# Designing a minibinder against a LytR/AlgR response regulator

How does a small protein grip a surface that mixes greasy side chains, charged side chains and exposed backbone? It has to cover the nonpolar parts while giving any polar group it buries a partner. That is the problem at this site on a LytR/AlgR family response regulator transcription factor from Eubacteriales. All structures and outcomes here are computed; none is measured.

Target sequence: MKIAVCEDKAKEIDFLNIKIKKWAKEKNIDISIDNFTTAELFLFEWSDYDKYDIIFLDIKLSKMSGIELSNIIREKNNKVDIVFVTGFFKYALHGYRVGALQYLIKPIESSDLYFCLDKSLNRITNEFKESILILETTKKLLN

Starting binder, 68 residues: NPPPRAKDLTQGEKDHVKAVHAQGEALFARIRAEFGPEEGERRVREIQETDGYQEFKALYDDIVAEEQ

Predicted complex (target, then binder):
Amino acid sequence: MKIAVCEDKAKEIDFLNIKIKKWAKEKNIDISIDNFTTAELFLFEWSDYDKYDIIFLDIKLSKMSGIELSNIIREKNNKVDIVFVTGFFKYALHGYRVGALQYLIKPIESSDLYFCLDKSLNRITNEFKESILILETTKKLLN
Amino acid sequence: NPPPRAKDLTQGEKDHVKAVHAQGEALFARIRAEFGPEEGERRVREIQETDGYQEFKALYDDIVAEEQ
Repeated sequence: MKIAVCEDKAKEIDFLNIKIKKWAKEKNIDISIDNFTTAELFLFEWSDYDKYDIIFLDIKLSKMSGIELSNIIREKNNKVDIVFVTGFFKYALHGYRVGALQYLIKPIESSDLYFCLDKSLNRITNEFKESILILETTKKLLN
Repeated sequence: NPPPRAKDLTQGEKDHVKAVHAQGEALFARIRAEFGPEEGERRVREIQETDGYQEFKALYDDIVAEEQ
């Protein structure tokens, strides 16, 4: 499971990383977390548009906002889970309209974070099961 | 560029705005519990008086009024 975090505050990055790693250990799954302090750094590394399964975005980033970044992400990938983690109420409707999985007001609870991670894991697991079923059916038809 | 109105929202959009409002109310309740009714209420008002919150709250109130 591949996870991105776009947040410019070290304390917030550390909080999310610790909680995500604890969740992954409890689920007994392998994860990777890439942390980006700016939207521009994320975009520089995001050359494979299917690279991440879930992206956590703060709205207040130094140059390009998390809102602008979410629009760019959705131009290329409309399936990746986006979760806003922010102190700002103002952009709640925009978060819905970009198809965000959740719009979380800081400070968040571990349960809110785990809900998002569980939903993304379930989506990935179901997509894998569907792909296997399609492959097995195709083999039968070709024979 | 007029602000969004409840009559122009889908039900999914309305439900989302209500969910974010509920998160805000839970936050305000925690602040009041931590700092007491006077200092807690002062801290909650400081958040609620921001332009960003007032714009959000106006949309929420419009949704609730439409459902009446």

The target's site includes loop residues G87 to K90, helical A92, L93, Y96 and R97, a strand from Y103 to I105, and a further loop carrying P107 and E109. The binder meets it mainly with helices 1 and 3. Each round alters the current lead, the best design so far, and is judged against it.

## Round 1: H16Y

Binder H16, in helix 1, rests against target A92 and Y96 and hydrogen-bonds to the A92 backbone. What does H16Y do to the predicted strength of the complex?

Result: It weakens it. No reliable bound arrangement emerges. Tyrosine is also aromatic, but its polar group sits farther out, so it probably cannot reproduce histidine's backbone bond.

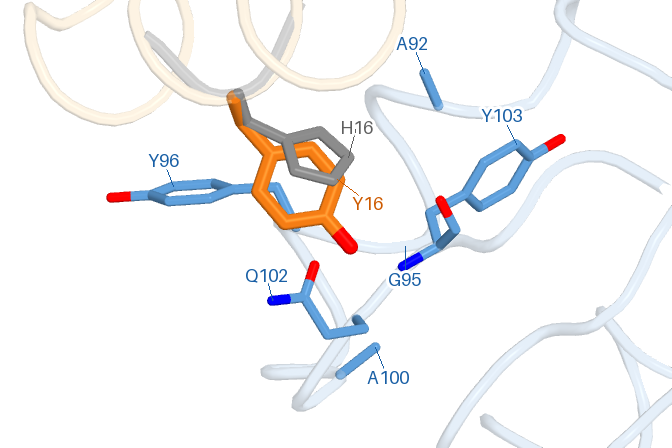
H16Y is shown with the old side chain in gray, the new one in orange, and target residues, including A92, Y96 and Y103, in blue. These views use one predicted model apiece and draw its polar contacts as dashes; some don't hold up in repeat predictions, and the text doesn't count them.

## Round 2: R30E + F56L

Binder R30, in helix 1, forms a salt bridge with target E109, while F56, in helix 3, lies against target F89 and A92. Indicate whether this pair of changes raises, lowers or preserves predicted binding.

Result: It lowers it sharply, and the binder's placement becomes uncertain. Charge reversal and the loss of an aromatic ring could each hurt, but this round cannot separate them.

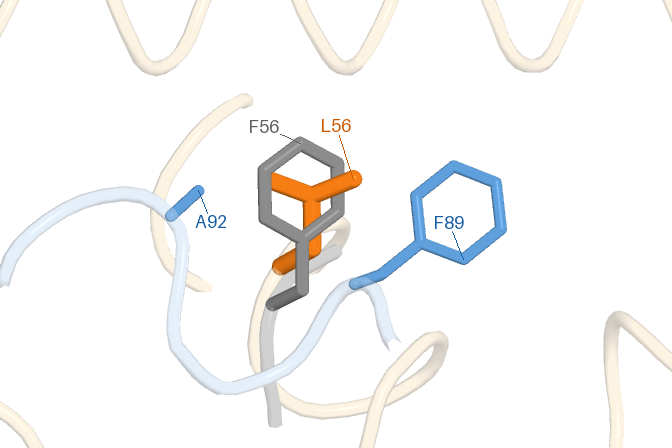
F56L is shown near target F89 and A92, with the variant overlaid on the current lead's pose.

## Round 3: F56V

Here the binder's F56, with its ring against target F89 and A92, is changed alone. Does F56V compromise recognition of the target in the model?

Result: Yes, severely. The model finds no convincing way to dock the variant. Valine is nonpolar but much shorter, so this position seems to need reach and bulk too.

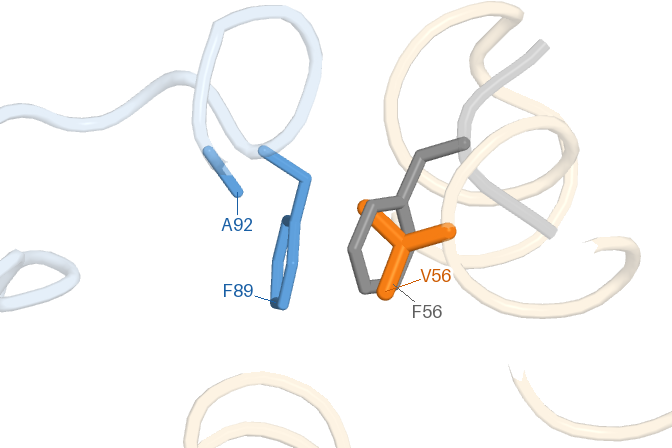
F56V is shown beside target F89 and A92.

## Round 4: E13D + V20L

In binder helix 1, E13 touches target L93 and Y96 and pairs with R97. Binder V20 nestles among target F89, A92, Y103 and I105. How do these changes alter predicted recognition?

Result: Recognition worsens greatly, with no dependable pose. Aspartate may fall short of R97, or leucine may overfill a snug space. Either change, or both, could be responsible.

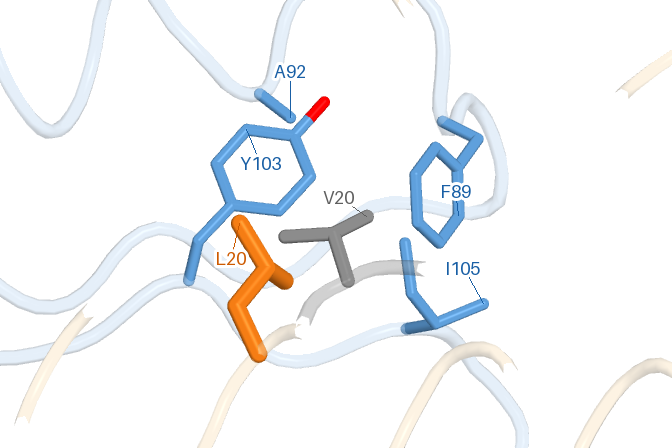
V20L is shown among target F89, A92, Y103 and I105.

## Round 5: G24D

Binder G24, in helix 1, only grazes target F89. Is G24D expected to improve binding, or is it a liability?

Result: It is a major predicted liability, leaving the complex poorly defined. Glycine's light contact may mean that there is little room for a side chain, and a charge beside a phenyl ring could add to the cost.

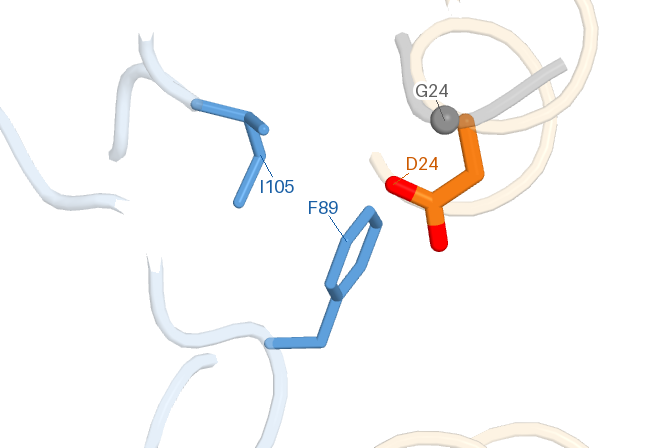
G24D is shown near target F89 and I105, with the variant superimposed on the current lead's pose.

## Round 6: Q23T

Binder Q23, in helix 1, lies against target L104 and I105 and hydrogen-bonds to the backbone of Y103 and I105. What does Q23T do to the modelled strength of the complex?

Result: It weakens it, and no trustworthy pose remains. Glutamine's amide can both donate and accept hydrogen bonds, which suits an exposed strand edge. Threonine is polar but probably too short to do the same.

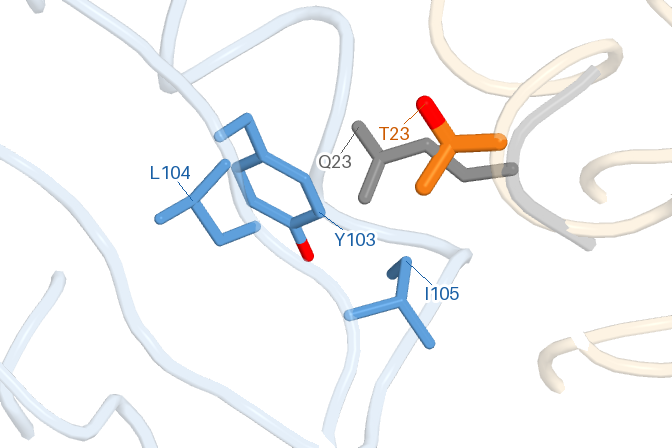
Q23T is shown alongside target Y103, L104 and I105.

## Round 7: P4W + Q23L

Binder P4, in the opening loop, touches target L93, and Q23 bonds to the target's strand backbone. Indicate whether these changes raise, lower or preserve predicted binding.

Result: They lower it, and the docking is uncertain. Leucine, like threonine, lacks glutamine's amide, which fits a need for those backbone bonds. The tryptophan's own effect is unknown.

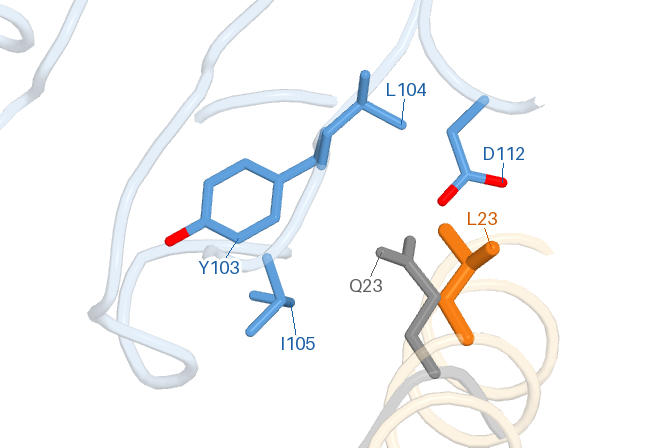
Q23L is shown with target Y103, L104, I105 and D112.

## Round 8: Q23T + F56L

Binder Q23 engages the target strand from Y103 to I105, while F56 covers target F89 and A92. Does changing both compromise predicted recognition?

Result: Yes, badly, with no settled binding mode. The loss is larger than with Q23T alone, suggesting that F56L adds a cost of its own, perhaps because leucine covers less surface than phenylalanine.

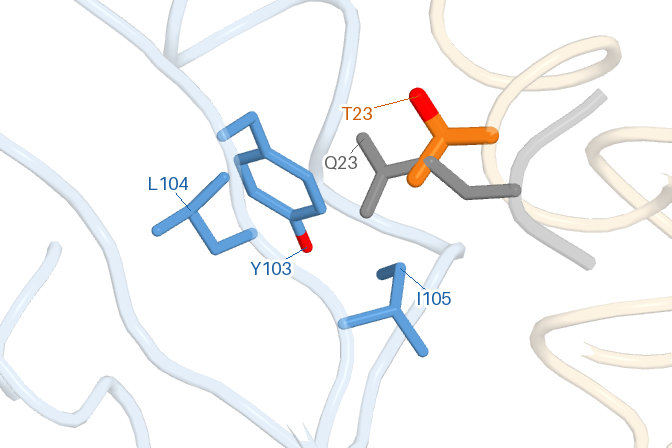
Q23T from this paired change is shown next to target Y103, L104 and I105.

## Round 9: Y53I

Binder Y53, in helix 3, leans on target F89. How does Y53I alter the way the binder is predicted to recognise the target?

Result: Recognition improves, and this variant becomes the current lead. I53 still contacts F89. Binder D51 now touches target F88, while binder E55 loses its packing and salt bridge with target K90. Helix 3 may have shifted slightly, but this exchange of contacts does not clearly explain the gain.

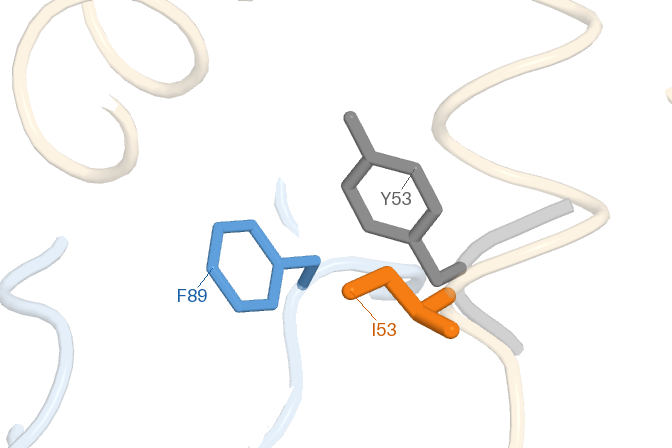
Y53I is shown against target F89.

## Round 10: T50I

Binder T50, in the loop before helix 3, makes only glancing contact with target G87. Does T50I improve predicted binding, or is it a liability?

Result: It is a serious liability. I50 does pack against target F88, so the new contact cannot account for the loss. One possibility is that threonine's hydroxyl helps shape the binder's loop.

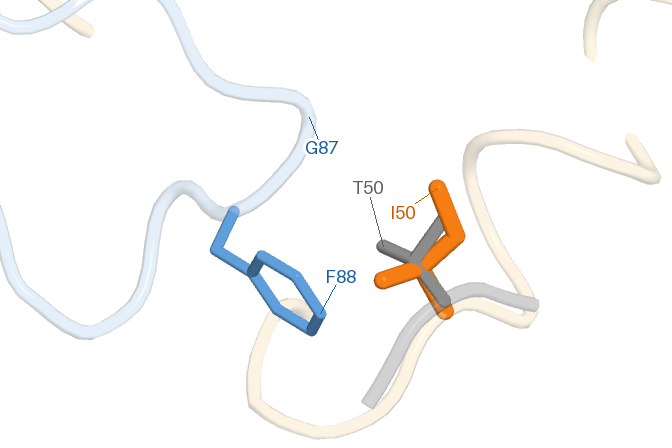
T50I is shown near target G87 and F88.

## Round 11: R30E

In the current lead, binder R30 lies against target E109, forms a salt bridge with it and hydrogen-bonds to the P107 backbone. What does R30E alone do to the predicted strength of the complex?

Result: It weakens it greatly, and the binder has no clear placement. Glutamate cannot donate that hydrogen bond and probably repels E109. This change may therefore have contributed to the loss in round 2.

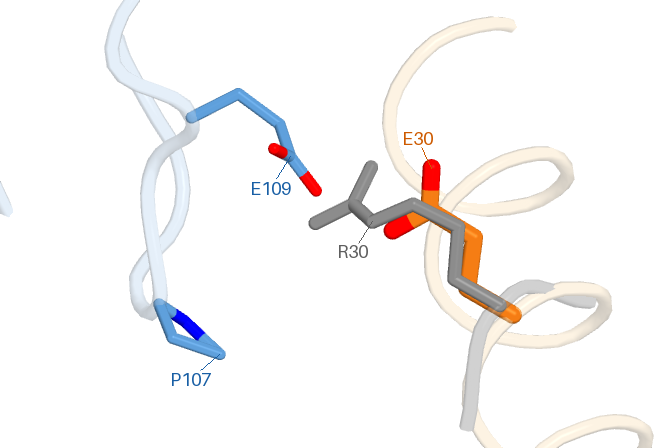
R30E is shown with target P107 and E109.

## Round 12: G24W

Binder G24 still just brushes target F89. Indicate whether G24W raises, lowers or preserves computed binding.

Result: It lowers it steeply, yielding no credible pose. A small acid and a large aromatic both fare poorly here, so crowding is the simplest shared explanation.

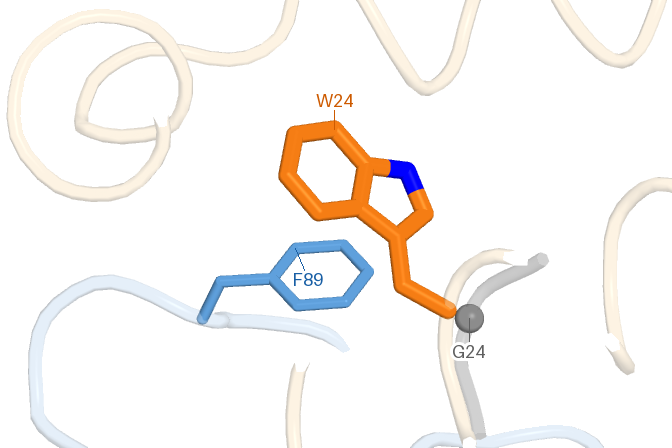
G24W is shown beside target F89.

## Round 13: G52D

Binder G52, near the start of helix 3, has only slight contact with target K90. Does G52D compromise recognition in the model?

Result: No, predicted recognition improves, and the current lead now carries Y53I + G52D. D52 packs against target F88, F89 and K90 and hydrogen-bonds to the backbone of F89 and K90. Binder E55 touches K90 again, while D51 leaves F88. The carboxylate probably helps by accepting bonds from exposed backbone NH groups in the target loop.

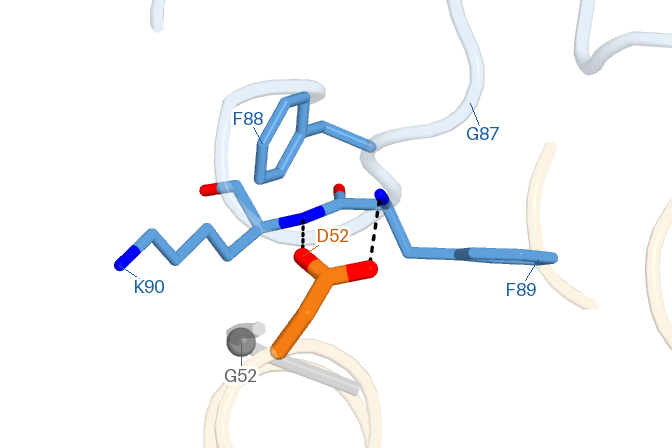
G52D is shown with target G87, F88, F89 and K90.

## Round 14: G12M

Binder G12, in helix 1, sits at the fringe of target Y96. How does G12M alter predicted recognition?

Result: Recognition is essentially unchanged, and the change is not kept. M12 packs against Y96, but this peripheral contact may be too exposed to add much.

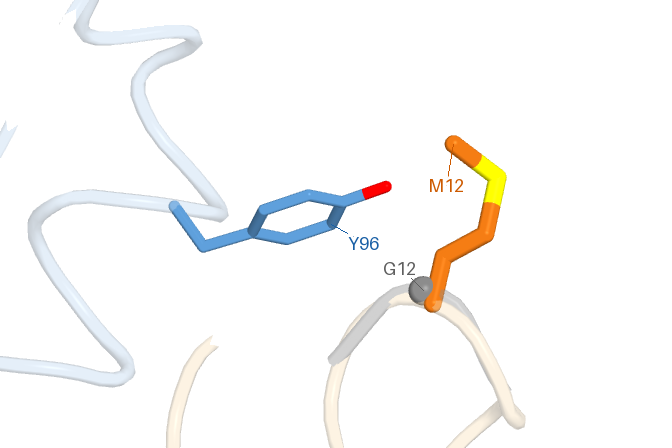
G12M is shown next to target Y96.

## Round 15: G12L

The same binder glycine, skimming target Y96, now gives way to a branched side chain. Is G12L expected to improve binding, or is it a liability?

Result: Neither; it is about neutral in the prediction, so G12 stays. Leucine reaches Y96 as methionine does. The position appears to have room for nonpolar bulk without rewarding it.

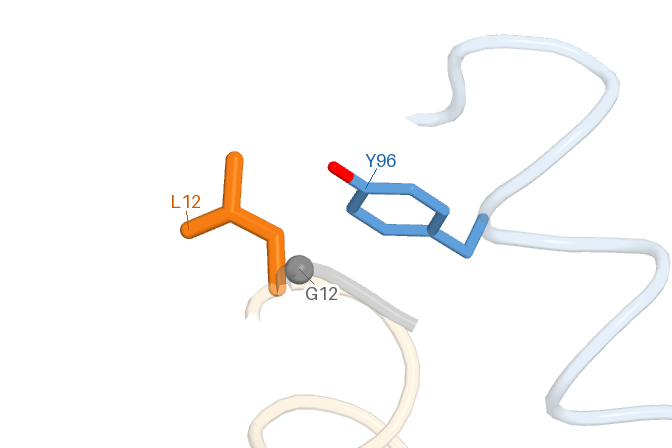
G12L is shown alongside target Y96.

## Round 16: T10I + I53Y

Binder T10, in the loop before helix 1, has no persistent target contact. Binder I53 rests on target F89, and I53Y restores the starting residue. What does this pair do to the predicted strength of the complex?

Result: It strengthens it greatly, making this the current lead. I10 only brushes target Y96, and Y53 packs on F89. Elsewhere, binder Q23 regains contact with target L104 and binder R30 regains its bond to the P107 backbone, while binder V20 loses touch with F89.

These modest shifts do not readily explain so large a gain, and neither change can be credited alone. Isoleucine beats tyrosine at position 53 in round 9, so the preference may depend on neighbouring D52, or T10I may supply the benefit.

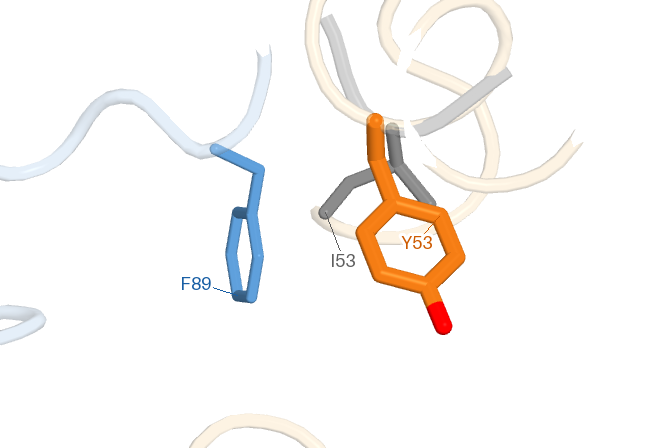
I53Y is shown against target F89.

## The best design

The design from round 16 is the best overall. It differs from the start by T10I + G52D, is predicted to bind far better, and has a confidently modelled interface.

Final binder: NPPPRAKDLIQGEKDHVKAVHAQGEALFARIRAEFGPEEGERRVREIQETDDYQEFKALYDDIVAEEQ

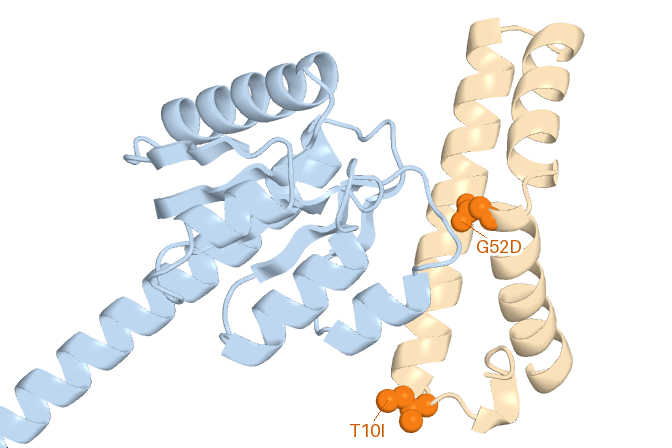
The final complex is shown with the target in pale blue, the binder in pale orange, and side chains that differ from the start as orange spheres.

## What this target wants from a binder

The predictions favor polar side chains that reach the target's exposed backbone: binder H16 for A92, Q23 for the Y103 to I105 strand, and D52 for F89 and K90. They also favor arginine at binder position 30, opposite target E109 and P107.

Around the target's F89 and A92, the models favor a full aromatic ring at binder position 56 and the absence of a side chain at 24. Position 53 accepts tyrosine or isoleucine against F89, with tyrosine accompanying I10 and D52 in the best design. Binder E13 beside target R97, and V20 against target A92, Y103 and I105, are sensible to retain, although they are only changed together. Binder P4 and L9 cover target L93 and L27 covers P107, but their individual importance is untested.

The predictions argue against replacing the backbone-bonding residues, shrinking F56, filling position 24, putting an acid at 30 or swapping T50 for isoleucine. Extra nonpolar contact is not enough in itself: it brings no computed gain at position 12 and accompanies a large loss at 50.